User: This site on an acid phosphatase from Actinomycetes mixes small nonpolar patches with charges of both signs, across helices, a strand and loops. How can a nanobody cover it without stranding polar groups away from water?

The target is: MPRLLPAALTALALIVPAPPATAAQTRKLPSESVWLADVHADMVGSRAFLADRVASAVAGERLAINLDIDNTSLATHYAPQQPVRVVRRFARFAHRHGVAVFFNTGRDDTEAAKMQRLLGKAGFPVDRVCTRHVDEDVVVSKQRCRQSFVDSGFTVVANVGNRSTDFVGSDYERAFRLPSYGNKLS

The starting nanobody is: QVQLVESGGALVQPGGSLRLSCAASGRTSDIVSMRWYRQAPGKEREWVAYISLRSGKTLYEDSVKGRFTISRDDARNTVYLQMNSLKPEDTAVYYCAADLWEGVLEYSYWGQGTQVTVSS

This is the structural model for those sequences.
């Protein structure tokens, strides 16, 4: 009798058609200009937030921001190695206000020095680059990196990234979530 | 420079317990975190556990959660891995790693490993 699960599935095999492929499966990445507009929209208020947070910092507090790299700080898909200008503006604003600029990437340790060089060339202030250890899950890596920043004496006030894995866990005060278009943008 | 020496690996029966040690020497005051990894024959090295030496916060790989505990003894510059309810699939060489920041980049130092074998 509690058997209705299987029978209900079969009875409701009213052959529910697959949802039209117009939703997440056929959704294409937008043009670069649409993407940059979406990123700009998601960064609205970021510098105002940071200015207020700096003004309210307690004496001796050391502030940092946590930035993802690919398709967040660098335009990896649309214009490889080029900065995402609104994110760079945010990072430079942080730097001018004495806020450390930390990068947190799912790229593994072999790429750490390359990422430092590319970010510097793209005009970012770069205070740290934290990478994924070999065979570490990305979610674990992203949390471990933020924990490492906090353990070094920093308060991580902003977390900017384009994937849900960037925001799982703790050790950030404010999230700025950028578009991934159903994870089609890595 | 940091040097790490693992010890405590042994042959144990399934369901048994074992405690591994990782003793650090050299620039130990600069270490921010330590990790345990393991590598079974023919497999890639996999992460097992993490501990922050500043906060004491820990993270675990899902398959060892609830069975393994990472801990530290700051006076001896040593990190431990207590392994309970051991299973044959826990058989591996266990490696300790220490992490420290050198300016912008984080560097890791590795020990030589200690063998754990779980079989009847």
């Amino acid at each position: 009798m509690p058997r209705l699960l299987p029978a209900a599935l079969t009875a409701l095999a009213l052959i529910v058609p697959a949802p039209p492929a117009t939703a997440a499966q056929t959704r294409k990445l937008p043009s670069e200009s649409v993407w940059l507009a979406d990123v700009h929209a998601d960064m609205v208020g970021s510098r105002a937030f940071l200015a207020d947070r700096v003004a309210s910092a307690v004496a001796g507090e050391r502030l940092a921001i946590n930035l993802d790299i690919d398709n967040t700080s660098l335009a990896t898909h649309y214009a490889p190695q080029q900065p995402v200008r609104v994110v760079r503006r945010f990072a430079r604003f942080a730097h001018r206000h004495g806020v450390a600029v930390f990068f947190n990437t799912g790229r593994d340790d072999t790429e750490a020095a390359k990422m430092q060089r590319l970010l510097g060339k793209a005009g970012f202030p770069v205070d740290r680059v934290c990478t994924r250890h070999v065979d570490e899950d990305v979610v674990v890596s992203k949390q471990r990196c933020r924990q490492s920043f906090v353990d070094s004496g920093f308060t991580v006030v902003a977390n900017v990234g384009n994937r849900s894995t960037d925001f799982v866990g703790s050790d950030y005060e404010r999230a700025f979530r950028l578009p991934s278009y159903g994870n089609k943008l890595s | 420079q940091v040097q790490l020496v693992e010890s405590g690996g042994a042959l144990v029966q399934p369901g048994g317990s074992l405690r591994l040690s990782c003793a650090a020497s050299g620039r130990t005051s600069d270490i921010v975190s330590m990790r345990w990894y393991r590598q079974a024959p023919g497999k890639e090295r996999e992460w097992v556990a993490y501990i922050s030496l500043r906060s004491g916060k820990t993270l675990y790989e899902d398959s060892v959660k609830g069975r393994f505990t990472i801990s530290r003894d700051d006076a001896r510059n040593t990190v431990y891995l207590q392994m309970n309810s051991l299973k044959p699939e826990d058989t591996a060489v266990y490696y300790c790693a220490a992490d420290l920041w050198e300016g912008v980049l984080e560097y890791s130092y590795w020990g030589q490993g200690t063998q754990v074998t779980v079989s009847s």

Model: It has to match both shape and chemistry. Every structure and outcome here is a computed prediction, and real binding may differ. Numbering is sequential along each chain, not an antibody scheme.

User: All changes are in the binder. What about glutamate in place of Arg35, with methionine in place of Trp101?

Model: Predicted binding is far weaker than at the start. Arg35 in CDR1 rests against target His133, while Trp101 in CDR3 covers target Arg128, Val129, Cys130 and Phe149 and hydrogen-bonds to Ser148. With the charge reversed and the ring gone, the binder cannot be placed reliably. Either change could be responsible.

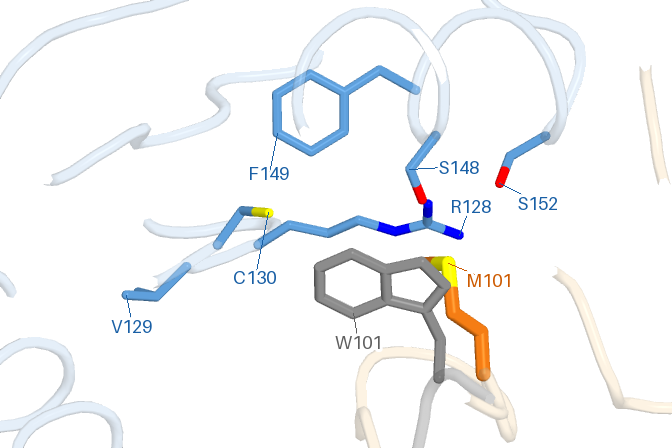
Methionine (orange) in place of Trp101 (gray), overlaid on the earlier pose, with target residues including Arg128 and Phe149 in blue. Here and below, any dashes link polar atoms that lie close in one sampled model; only those that persist from model to model count as bonds in the text.

User: And glutamine in place of Val104?

Model: This candidate comes out far behind in the prediction. Val104 in CDR3 contacts target Gln116, Asp127 and Arg128, and its backbone hydrogen-bonds to that of the target strand at Val129. Glutamine leaves the binding mode uncertain, perhaps because its amide is costly to bury there.

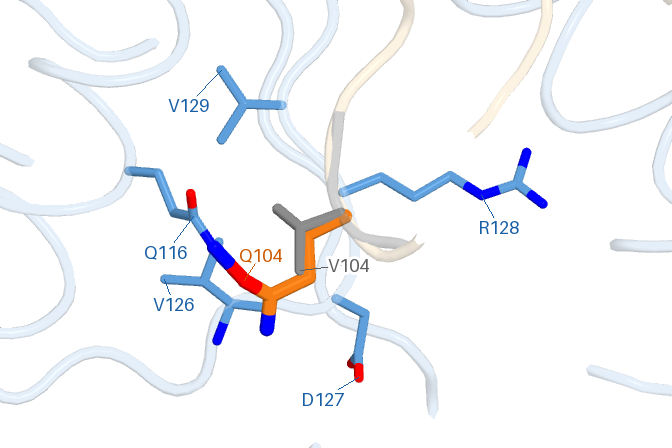
Glutamine in place of Val104, near target Gln116 and Val126 through Val129.

User: What does valine in place of Tyr107 do?

Model: It is expected to help, and this candidate becomes the current lead. Neither residue at this CDR3 position touches the target consistently. Binder Arg54 gains a hydrogen bond to the backbone of target Asp151, so the effect may be indirect.

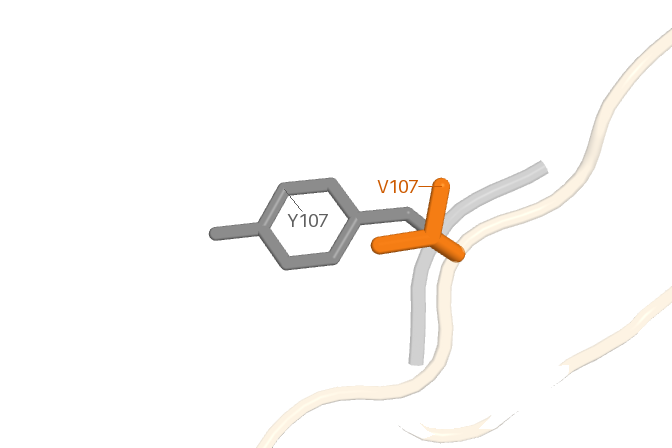
Valine in place of Tyr107, with no target residue close enough to show.

User: Asparagine in place of Leu105?

Model: The modelled interaction gets much weaker. Leu105 in CDR3 lies against Ala112 and Ala113 on a target helix, and with asparagine no dependable pose emerges. Those methyl groups probably offer an amide nothing to replace its water.

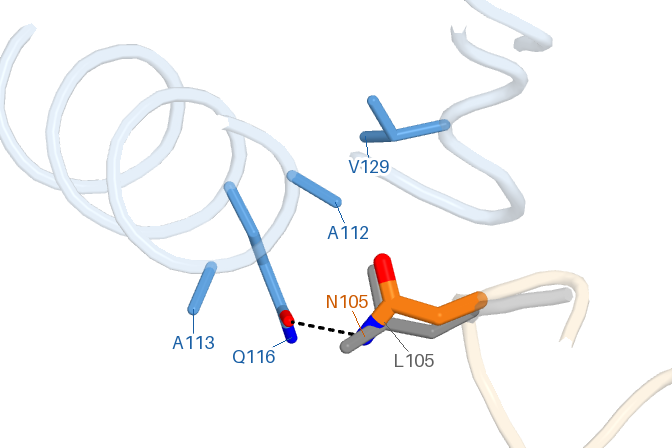
Asparagine in place of Leu105, near target Ala112, Ala113 and Gln116.

User: How about valine in place of Trp101?

Model: It falls far behind the current lead in the prediction, with no clear placement on the target. Valine is nonpolar but probably too small to reach from the target's strand to Phe149 as the indole ring does.

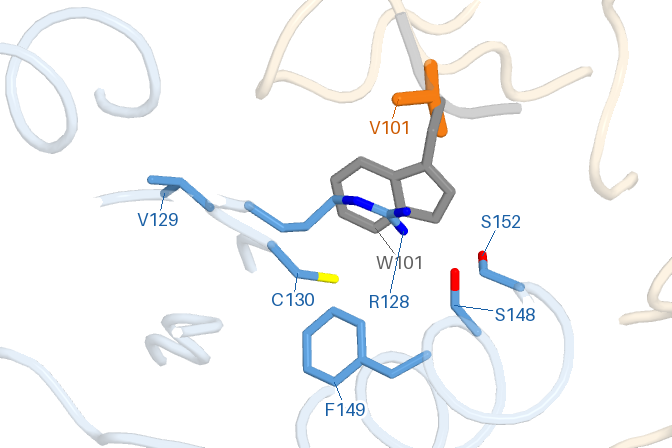
Valine in place of Trp101, with target Arg128, Cys130 and Phe149.

User: Lysine in place of Arg54?

Model: Predicted binding is about the same, so arginine stays. In CDR2, lysine keeps the positive charge and the contact with target Asp151 but loses the hydrogen bond to its backbone. That bond apparently matters little.

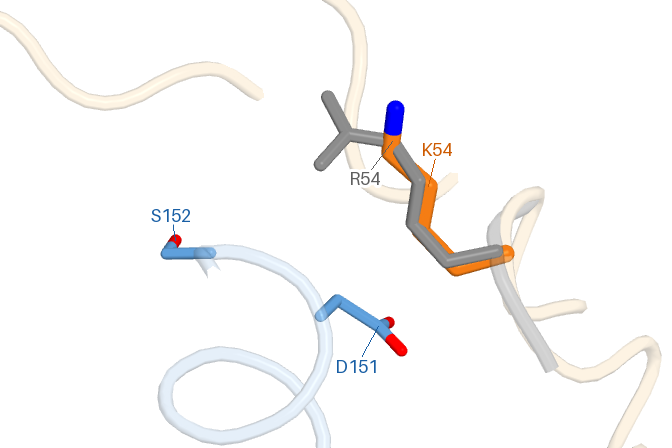
Lysine in place of Arg54, beside target Asp151 and Ser152.

User: What about phenylalanine in place of both Leu59 and Asp99?

Model: Together they are expected to hurt badly. Leu59 in CDR2 only grazes target Val140, Gln143 and Gln147, as Asp99 in CDR3 does target His133. The candidate has no trustworthy pose. The rings may crowd the interface, but their effects cannot be separated.

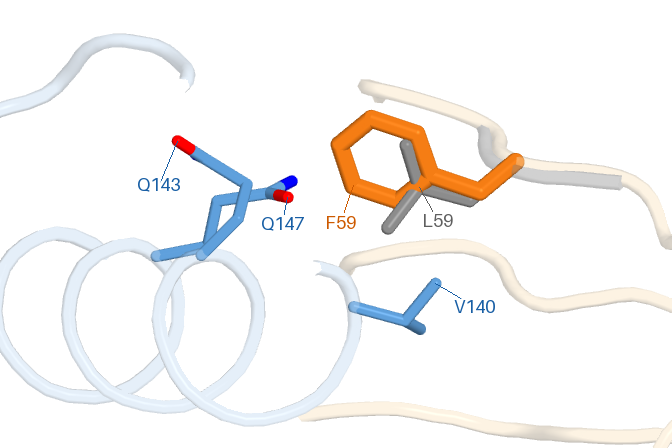
Phenylalanine in place of Leu59, overlaid on the earlier pose near target Val140, Gln143 and Gln147.

User: Proline in place of Trp101?

Model: Predicted binding is much weaker. Proline holds none of tryptophan's contacts, and the interface rearranges: binder Lys57 loses its salt bridge to target Asp171, and binder Arg54 approaches the similarly charged target Arg128. This suggests the indole helps position the whole nanobody.

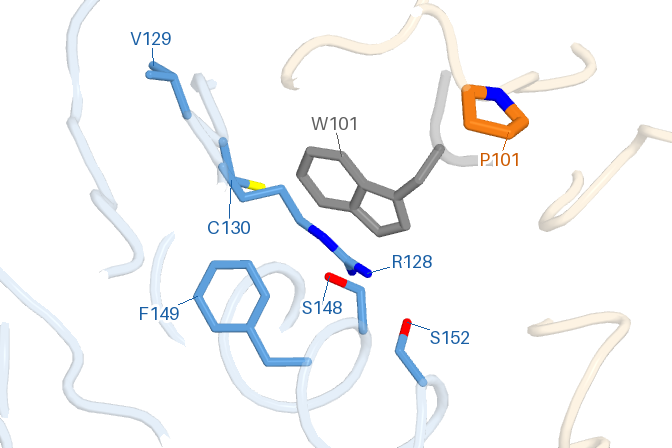
Proline in place of Trp101, near target Arg128, Ser148 and Phe149.

User: Leucine in place of Val32, with isoleucine in place of Leu105?

Model: The pair comes out behind in the prediction. Isoleucine still meets target Ala112 and Ala113, and position 32 in CDR1 still only skims target Asp151 and Ser152. Binder Arg54 loses its hydrogen bond, but the contacts give no clear cause and single out neither change.

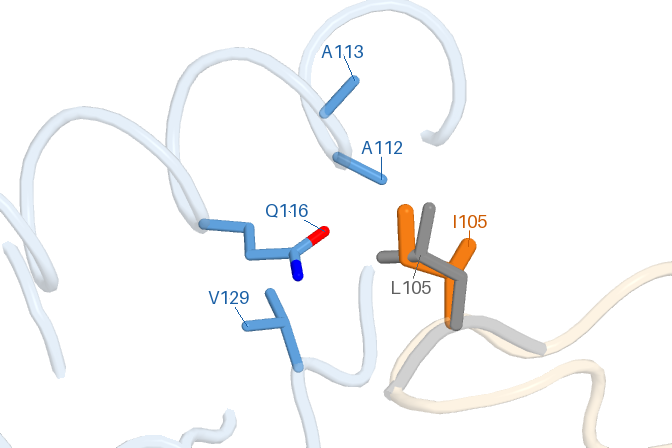
Isoleucine in place of Leu105, beside target Ala112 and Ala113.

User: Tyrosine in place of Arg54?

Model: The modelled interaction gets weaker. Tyrosine stays against target Asp151 without bonding to its backbone. Lysine loses that bond harmlessly, so the missing positive charge is a likelier explanation in this design.

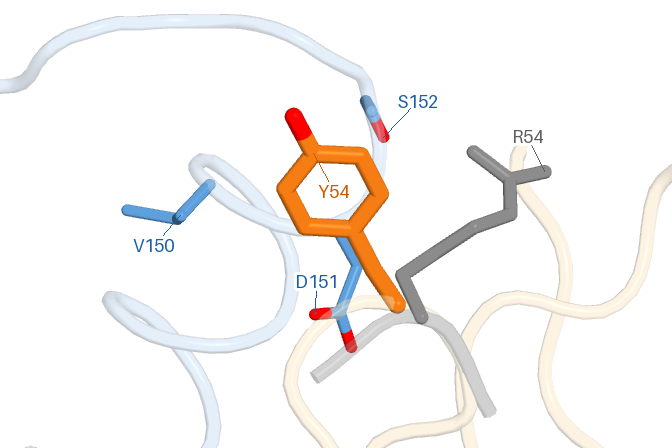
Tyrosine in place of Arg54, near target Val150, Asp151 and Ser152.

User: And isoleucine in place of Asp99?

Model: It is expected to hurt. A faint contact shifts from target His133 to Ser148, while binder Arg35, Trp47 and Tyr50 lose their packing against target His133, Val140 and Arg144, respectively. Arg35 also nears Arg144, so the aspartate may help balance these positive charges.

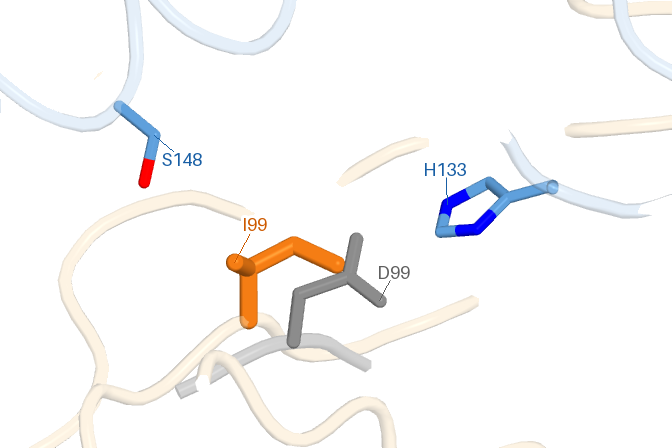
Isoleucine in place of Asp99, with target His133 and Ser148.

User: Glycine in place of Ser52?

Model: Predicted binding is much stronger, making this the current lead. Serine's hydrogen bond from CDR2 to target Asp151 disappears, but the backbone of binder Arg54 now bonds to that aspartate, and binder Val32 settles against target Asp151 and Ser152. Removing the side chain plausibly lets the loops fit the helix more closely.

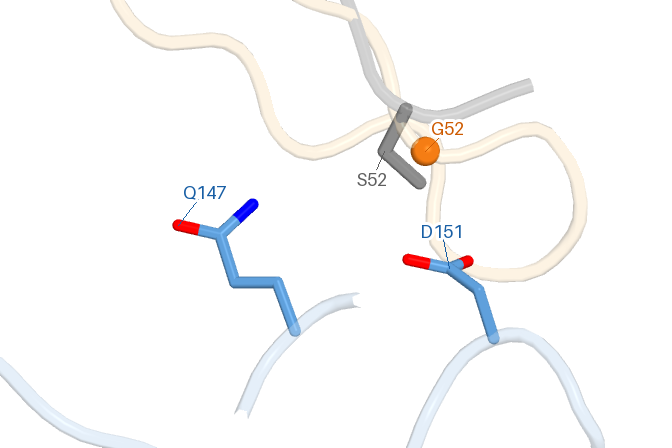
Glycine in place of Ser52, near target Gln147 and Asp151.

User: Tryptophan in place of Val104?

Model: It comes out level in the prediction, and valine stays. Tryptophan keeps the backbone bond to target Val129 but trades Val126, Asp127 and Arg128 for the target's Ala112 and Ala113. Binder Leu105 loses those alanines, so gains and losses may cancel.

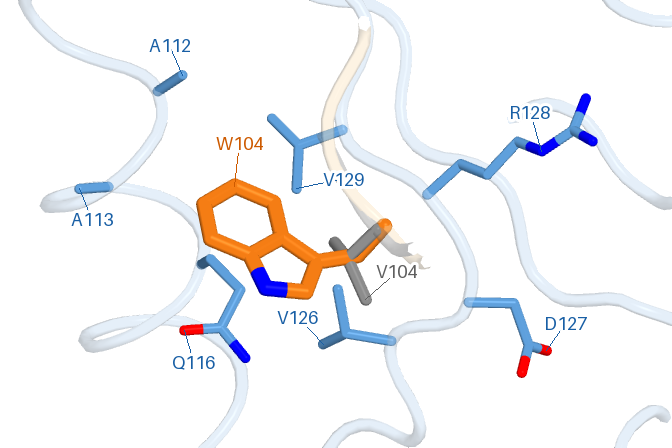
Tryptophan in place of Val104, with target Ala112, Ala113, Gln116 and Val129.

User: What about tyrosine in place of Glu106?

Model: Predicted binding weakens. This CDR3 residue gives up a salt bridge with target Arg144 for contact with target His133, and binder Leu105 slips off target Ala113. The ring seems a poor substitute for the charge pair.

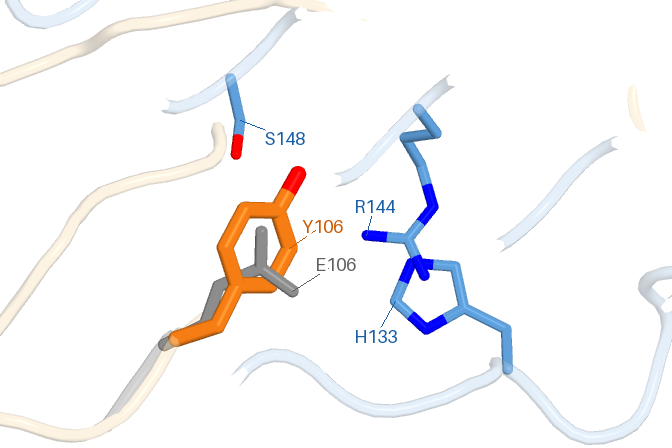
Tyrosine in place of Glu106, near target His133, Arg144 and Ser148.

User: Glutamate in place of Trp101?

Model: The modelled interaction gets far weaker, with no reliable pose. Despite target Arg128 nearby, a carboxylate presumably cannot replace a broad ring against target Val129, Cys130 and Phe149.

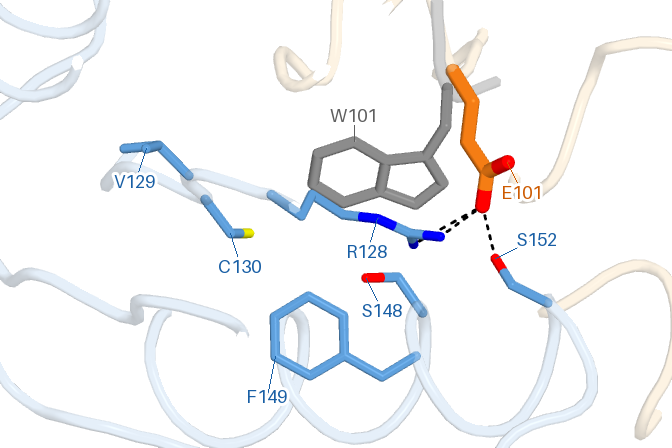
Glutamate in place of Trp101, with target Arg128, Val129, Cys130 and Phe149.

User: Tyrosine in place of Arg54, with glutamate in place of Gly103?

Model: Predicted binding is essentially unchanged, and neither change is kept. Position 54 retains its backbone bond to target Asp151, and position 103 in CDR3 still just brushes target Asp127 and Arg128. Tyrosine's earlier cost is not apparent, but either Gly52 or the glutamate could account for that.

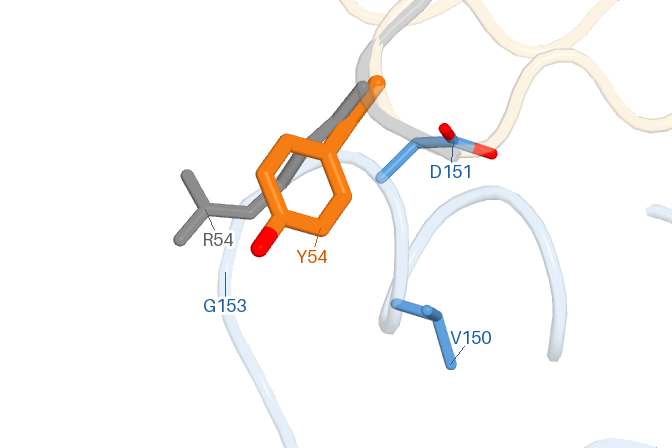
Tyrosine in place of Arg54, beside target Val150, Asp151 and Gly153.

User: Asparagine in place of Tyr50, with proline in place of Leu53?

Model: This CDR2 pair comes out ahead in the prediction and joins the current lead. Tyrosine's packing against target Arg144 and Gln147 dwindles to a light touch on Arg144, while position 53 remains marginal. Binder Arg45 gains a salt bridge to target Asp135, though binder Trp101 loses its hydrogen bond to target Ser148. The benefit may come from a reseated binder, and neither change can be credited alone.

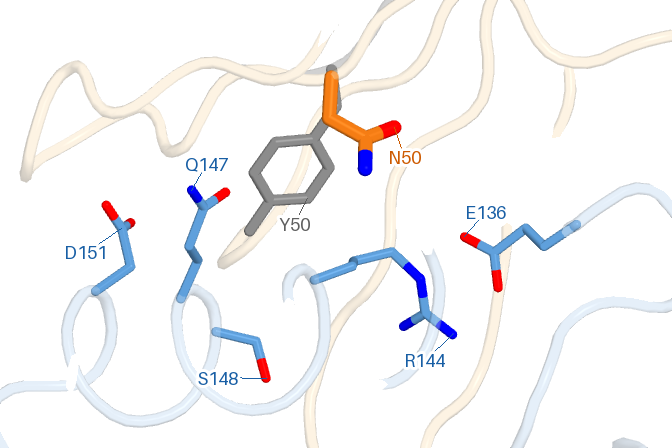
Asparagine in place of Tyr50, near target Arg144 and Gln147.

User: Which design is best overall?

Model: The current lead, whose predicted binding is far stronger than at the start, with a confidently modelled interface. It carries asparagine in place of Tyr50, glycine in place of Ser52, proline in place of Leu53 and valine in place of Tyr107.

Its sequence is: QVQLVESGGALVQPGGSLRLSCAASGRTSDIVSMRWYRQAPGKEREWVANIGPRSGKTLYEDSVKGRFTISRDDARNTVYLQMNSLKPEDTAVYYCAADLWEGVLEVSYWGQGTQVTVSS

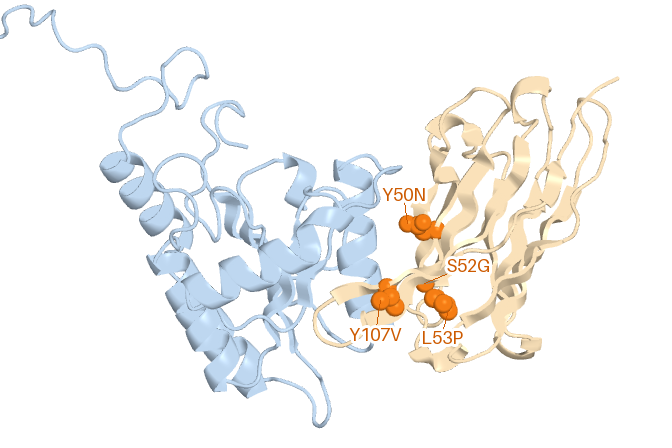
The whole complex, with the target pale blue, the binder pale orange and the changed side chains as orange spheres.

User: What does this target want from a binder?

Model: The predictions favor a nonpolar CDR3 core: Trp101 spanning the target's strand and Phe149, Leu105 on the target's helical alanines, and valine or tryptophan at 104, backbone-paired with target Val129.

Around it they favor complementary charges, with binder Asp99 and Glu106 meeting target Arg144, binder Lys57 meeting target Asp171, and binder Arg45 meeting target Asp135. Near target Asp151, they favor glycine at binder position 52 and hydrogen bonds from the CDR2 backbone.

They disfavor replacing Trp101, putting polar amides at 104 or 105, and trading the acids at 99 or 106 for bulky uncharged groups.